User: My starting design is an antibody Fv against the histidine biosynthesis bifunctional protein HisIE. How does it sit on the target?

Target: MSNYELEEGKRLNLDFKKLRKVANCDTDVLPAVAQDAQTGEVLILGYVNALALDTARETGMATFWSTSRNELWIKGKTSGDFLKLEEVRVNCEQNSLLYLVTPAGKGACHTKESTGQARSGCYYRRLDADGSLSFVRPEPTE

Starting design: VH: QVQLVQSGAEVKKPGASVKVSCKAFGYTDLFTRIHWVRQAPGQGLEWVGWIFIAEGSTRYAQKFQGRVTMTRDTSISTAYMELSRLRSDDTAVYYCARQVLDGFPTLSSWGQGTMVTVSS VL: DIQMTQSPSSVSASVGDRVTIACQASQYIEFFLNWYQQRPGKAPQLLIYKASSLESGVPSRFSGSGSGTDFTLTINSLQPEDFATYYCQQYASTRFTFGGGTKLEIK

Computed backbone of the complex, before any changes:
């Protein structure tokens, strides 16, 4: 499946092997969700180790560990679409994090709408009752 | 390519202060830390601390807490380290080194070093 | 702070020899270890990152290994330019620390 079909298509293709891949990375991580502090929108789910969390707290920017590249990843550094870190919350068992953020740019996802507009978060498709995907925001007609 | 150029050698008396500068050429990325690492004659490398260029926040080694101050001026791409209440055992070459915060945490670019001599 | 202990503090060797330098962390640091080479009168240069990954341009006779607390730098078939001081450095904390160094001298 092409990257375009995966990110923009309507066919469901979930990667249930994802957590096995994460478990095989070089460092111990836990999941971290970024949520817009003003709107409550969940923007992205990533993974953090102790170094990524320390870096996020010291820079004031949402920072993750790229489990595929085994390196620090500061969301939006290149595009200017940073997620300014307002608060870090910890779940009851201390095995996941919530980054409350204020987006500095227009979107938290690397994908764009057909108009070129950055998407606010990575959850831009819904799973419909028939098992296919549709866009949460209808595509503009041009 | 990033290049770090430091200020020239300093000779100071005990009790004085010294301020060393580190000017960066070839980048505009504020998402970096500038580290300061010193090396006394014939001795190993000793980490002094870092400054985060975008925000100006700092972290110092415990040994230097209360005597070191790191600042930066982003308009001229320059970081500074000031060490106060100098003692003879502060005689060392002081290096600045750059860490890019995205990717692998390494000190990949180093300044040429600034000799600071503390003598009566 | 995480303490890094290098051994030996110095070693004398000849061109063509194999040399092994050890580095031990005071606590578990996973693979978050760099090695630097410093030639006399020069600033240190990155040699190995992530415990075992060679920096661009570093000859293959250098290798790094280890994880957790015990790490090793190995130089196979020493060349004249390899006589220098080697430092390990941890980045598991944002407060970096260096080992005491290992001076490699020609015999």

Reply: With each chain numbered sequentially, heavy Phe31 rests against target Met61, Lys77 and Phe82. Heavy Arg33 and Arg59 form salt bridges with target Glu58, and heavy Asp29 pairs with target Lys77. CDR-H3 runs alongside target Glu71 and Leu72, while light Tyr91 leans on Leu51 in a target helix. All structures and binding effects here come from computed models of the complex, not from measurements.

User: The first round is heavy p.Phe52His, at a CDR-H2 residue lying against target Thr59. I'm tempted to drop it. Would I miss a better predicted binder?

Reply: No, drop it; predicted binding declines. The variant has no reliable modelled placement, so its contacts are unknown. Perhaps the smaller, more polar ring covers the threonine less well.

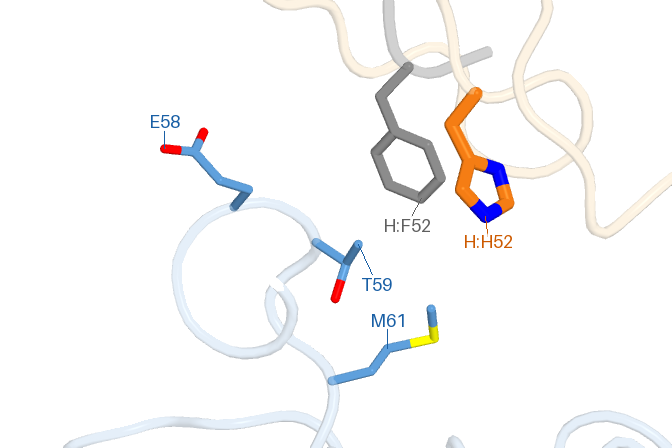
Heavy p.Phe52His, with the old side chain gray, the new one orange, and target Glu58, Thr59 and Met61 blue. The close-ups each come from a single predicted structure, whose polar contacts are dashed; the text follows the consensus of the predictions, so the two can differ.

User: Heavy Phe104 in CDR-H3 contacts target Glu71. Would p.Phe104His be expected to weaken binding?

Reply: No, better binding is predicted, and this variant becomes the reference, the best design so far. Histidine keeps that contact and adds a hydrogen bond to the backbone of target Asn70. A ring with polar nitrogens probably suits this polar spot.

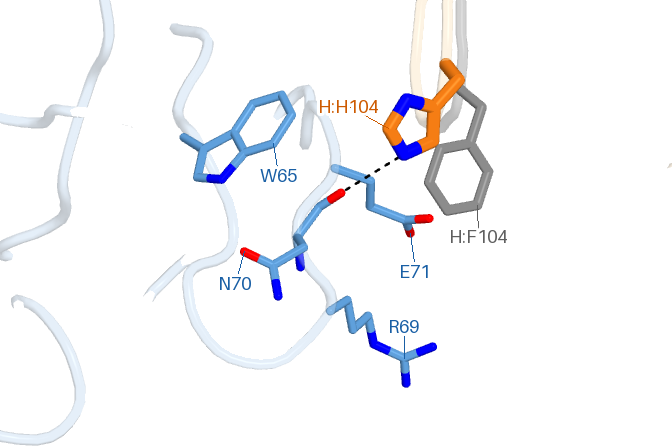
Heavy p.Phe104His with target Trp65, Arg69, Asn70 and Glu71.

User: Heavy Glu55 in CDR-H2 has no consistent target contact. Does p.Glu55Leu hurt predicted binding?

Reply: No, predicted binding is essentially unchanged, so the reference stays. Leucine only grazes target Thr59, presumably burying too little surface to matter.

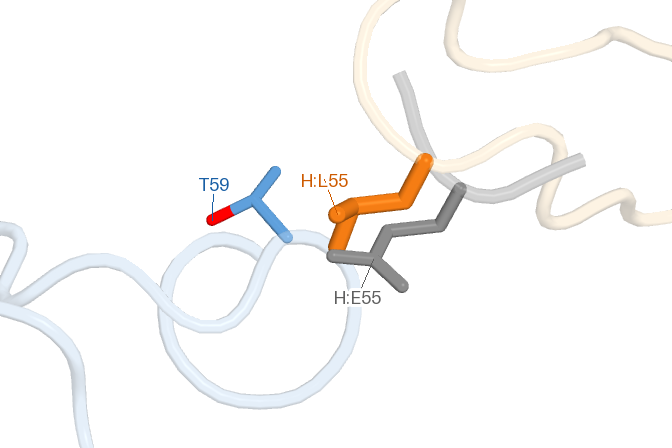
Heavy p.Glu55Leu with target Thr59.

User: Heavy Ser57 in CDR-H2 just brushes target Glu58. Can you tell me whether p.Ser57Asn damages the interface?

Reply: No, binding likely holds in the model. Asparagine hydrogen-bonds to the backbone of target Glu58, but that may merely repay the cost of shedding water. The mutation is not carried forward.

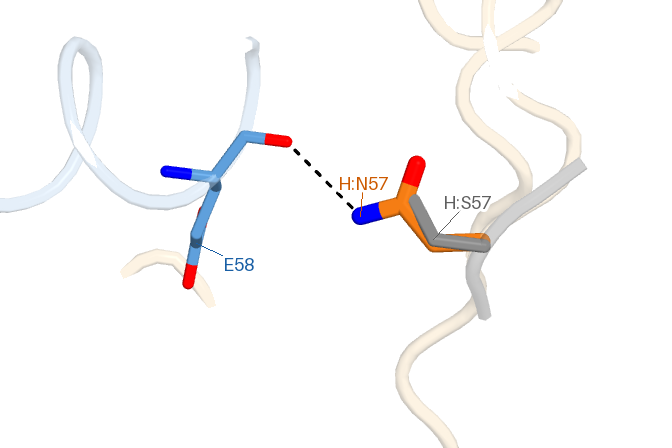
Heavy p.Ser57Asn with target Glu58.

User: In the reference, light Phe32 in CDR-L1 skims target Thr27, Asn49 and Trp65. If I drop p.Phe32Leu, do I miss a better predicted binder?

Reply: No, drop it; binding is predicted to decline. Leucine retains only a faint contact with target Trp65. The broader aromatic ring may fill this space better, even with such glancing contacts.

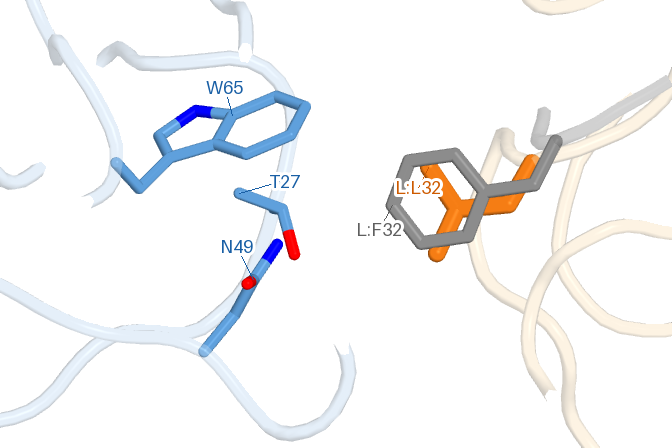
Light p.Phe32Leu with target Thr27, Asn49 and Trp65.

User: Light Tyr91 in CDR-L3 sits against target Leu51. Would p.Tyr91Leu be expected to bind less well than the reference?

Reply: Yes, much weaker binding is predicted, so tyrosine stays. No dependable arrangement of the complex emerges. Since leucine is hydrophobic too, I infer that the ring's shape or its hydroxyl matters.

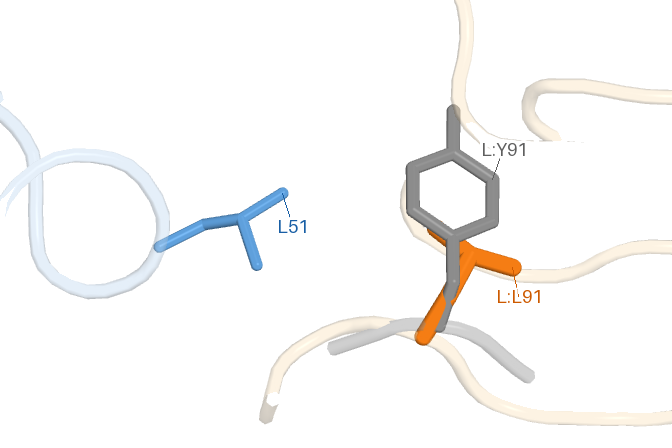
Light p.Tyr91Leu with target Leu51.

User: This round combines light p.Phe32Leu with light p.Thr94Glu. Phe32 has those glancing contacts, while Thr94 in CDR-L3 nestles against target Glu58 and hydrogen-bonds to it. Does the pair hurt modelled binding?

Reply: Yes, it hurts predicted binding badly and is set aside. The new contacts cannot be assigned with confidence. A glutamate beside target Glu58 could be repelled, but it is not tested alone, and the leucine is already unfavorable by itself.

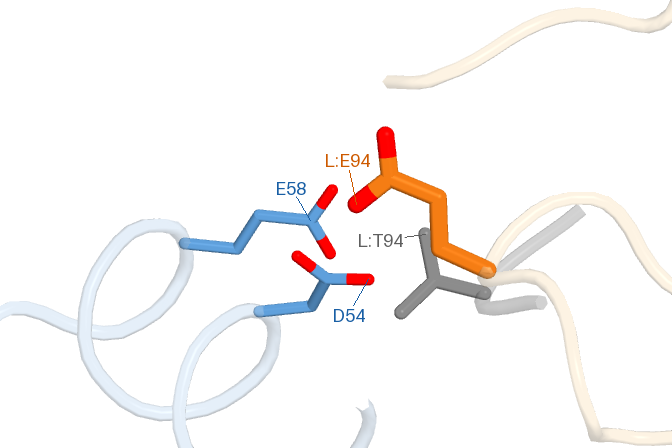
Light p.Thr94Glu, with the variant laid onto the earlier design's pose, beside target Asp54 and Glu58.

User: Heavy His104 contacts target Asn70 and Glu71, and light Tyr91 contacts target Leu51. Could you tell me whether heavy p.His104Pro with light p.Tyr91Asp damages the interface?

Reply: Yes, binding is expected to suffer greatly, and the reference stands. The model gives no trustworthy binding geometry. Proline lacks histidine's hydrogen-bonding groups and constrains the loop, while aspartate would put a charge beside a leucine. Either or both could be responsible.

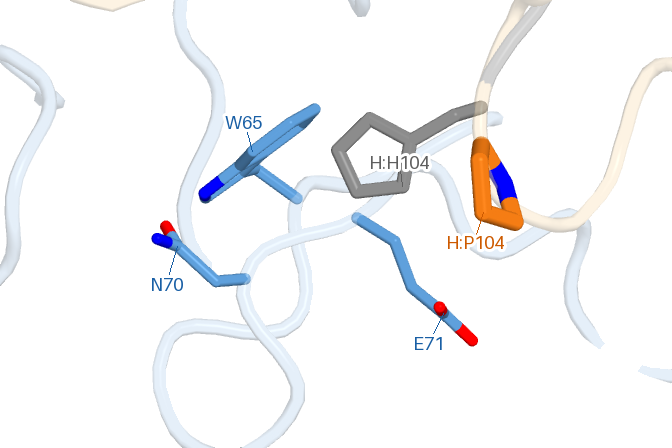
Heavy p.His104Pro with target Trp65, Asn70 and Glu71.

User: Heavy Gly103 shares a backbone-to-backbone hydrogen bond with target Leu72. I'm tempted to drop the variant combining heavy p.Gly103Tyr with light p.Tyr91Val, again at the target Leu51 contact. Would I miss a better predicted binder?

Reply: No, drop it; computed binding falls steeply, and the Fv finds no convincing placement. Tyrosine might crowd the close approach of the backbones, and valine may cover target Leu51 poorly. This round cannot separate the two effects.

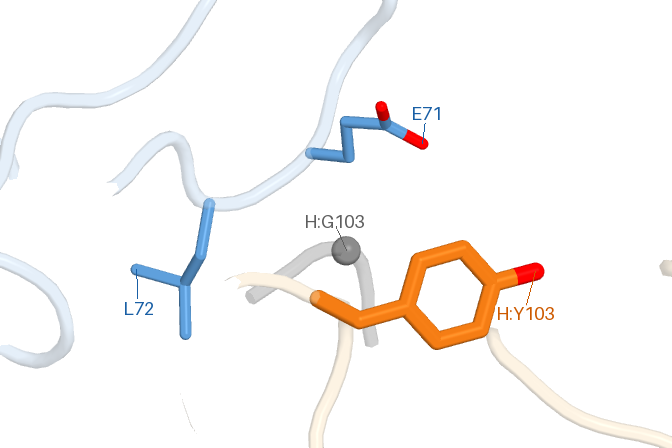
Heavy p.Gly103Tyr, with the variant laid onto the earlier design's pose, beside target Glu71 and Leu72.

User: Heavy Phe31 in CDR-H1 lies against target Met61, Lys77 and Phe82. Is p.Phe31Trp expected to weaken binding?

Reply: No, comparable binding is predicted, and phenylalanine stays. Tryptophan meets the same residues, suggesting that this patch accepts a larger ring without rewarding it.

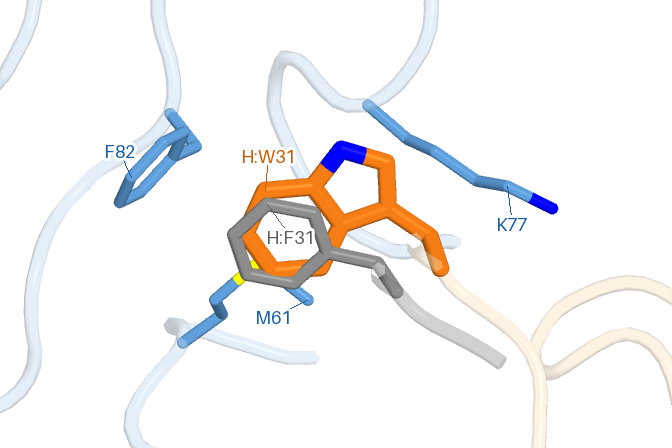
Heavy p.Phe31Trp with target Met61, Lys77 and Phe82.

User: Heavy Trp50 in CDR-H2 presses against target Glu58. Does p.Trp50Lys hurt predicted binding?

Reply: No, modelled binding is about the same, so the reference keeps tryptophan. Lysine forms a salt bridge with target Glu58, and light Phe32 gains contact with target Leu51. These gains may simply offset the loss of the large ring.

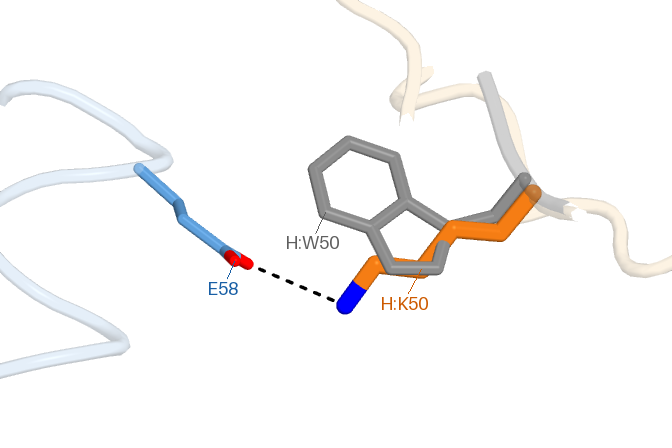
Heavy p.Trp50Lys with target Glu58.

User: Heavy Arg33 in CDR-H1 makes a salt bridge with target Glu58, while heavy Ala54 in CDR-H2 has no lasting contact. Can you tell me whether p.Arg33Leu with p.Ala54Leu damages the interface?

Reply: No, predicted binding benefits greatly, and this becomes the reference. Heavy Leu33 only brushes target Thr59, while heavy Leu54 settles against target Met61 and Phe82. Elsewhere, heavy Phe31 gains packing with target Ile74, heavy Arg59 with target Glu58, and heavy Leu101 with target Thr59. Fuller coverage of the hydrophobic patch plausibly outweighs the lost salt bridge, though neither mutation can take the credit alone.

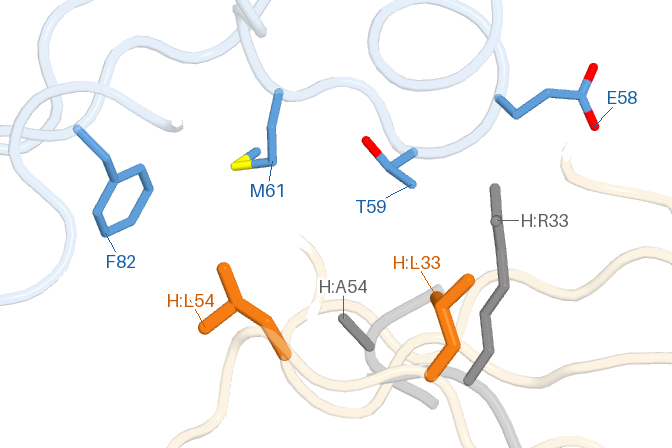
Heavy p.Arg33Leu and p.Ala54Leu with target Glu58, Thr59, Met61 and Phe82.

User: Heavy Trp50 still rests on target Glu58. Would dropping p.Trp50Arg mean missing a better predicted binder?

Reply: No, drop it; predicted binding declines sharply. Arginine makes a salt bridge with target Glu58, and heavy Ser57 gains a hydrogen bond to that residue's backbone. Light Thr94, however, trades its backbone hydrogen bond to target Asp54 for packing and loses contact with target Thr55. That shift may be costly, but the contacts do not fully explain the drop. Lysine is tolerated here in the earlier reference, so arginine's shape or the changed background could matter.

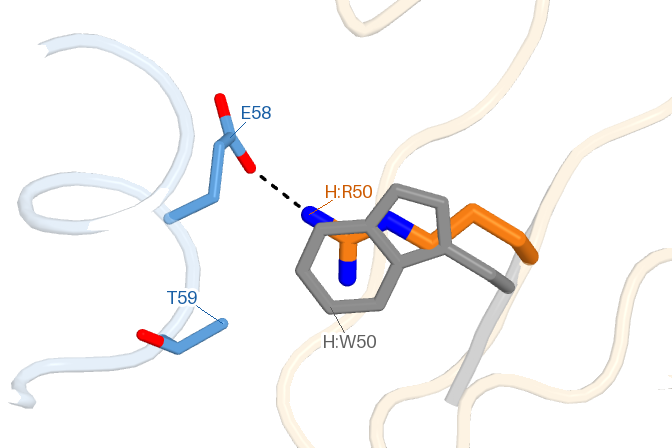
Heavy p.Trp50Arg with target Glu58 and Thr59.

User: Heavy Glu55 now lightly touches target Thr59 and Met61. Would p.Glu55Phe be expected to bind less well than the reference?

Reply: No, better binding is predicted, and the mutation is kept. Phenylalanine spreads across target Gly60, Met61, Phe82 and Lys84. Heavy Trp50 gains contact with target Thr59, heavy Ser57 hydrogen-bonds to that threonine's backbone, and heavy Leu101 shifts from it to target Thr55. The ring probably extends the hydrophobic coverage. The neutral result with leucine comes from an earlier background, so the difference may not be due to the ring alone.

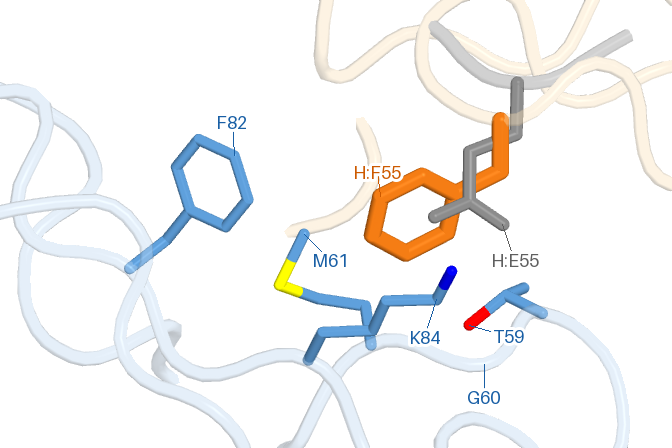
Heavy p.Glu55Phe with target Thr59, Gly60, Met61, Phe82 and Lys84.

User: Which design ranks best overall?

Reply: The one carrying heavy p.Arg33Leu, p.Ala54Leu, p.Glu55Phe and p.Phe104His, with the light chain unchanged. It is predicted to bind far better than the start, and its interface is modelled with confidence.

Final design: VH: QVQLVQSGAEVKKPGASVKVSCKAFGYTDLFTLIHWVRQAPGQGLEWVGWIFILFGSTRYAQKFQGRVTMTRDTSISTAYMELSRLRSDDTAVYYCARQVLDGHPTLSSWGQGTMVTVSS VL: DIQMTQSPSSVSASVGDRVTIACQASQYIEFFLNWYQQRPGKAPQLLIYKASSLESGVPSRFSGSGSGTDFTLTINSLQPEDFATYYCQQYASTRFTFGGGTKLEIK

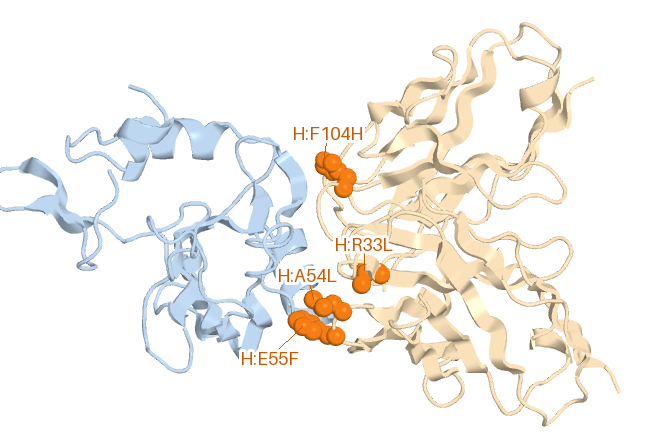
The whole final complex, with the target pale blue, the binder pale orange, and side chains that differ from the start as orange spheres.

User: What does this target want from a binder?

Reply: The predictions favor hydrophobic coverage around target Met61 and Phe82: aromatic rings at heavy 31, 52 and 55, and leucine at heavy 54 together with leucine at heavy 33. Along target Asn70 to Leu72, they favor hydrogen bonds to the backbone, supplied by heavy Gly103 and His104. Near target Leu51, they favor keeping light Tyr91 and Phe32. Charged partners remain in the best model, with heavy Arg59 and light Arg95 at target Glu58, and heavy Asp29 and Asp102 at target Lys77.

They argue against histidine at heavy 52, leucine at light 32 or 91, and arginine in place of heavy Trp50. Bulk at heavy 103, proline at heavy 104, aspartate or valine at light 91, and glutamate at light 94 are also suspect, although each appears only in a paired mutation. An added hydrogen bond or salt bridge at target Glu58 is not enough by itself to improve predicted binding.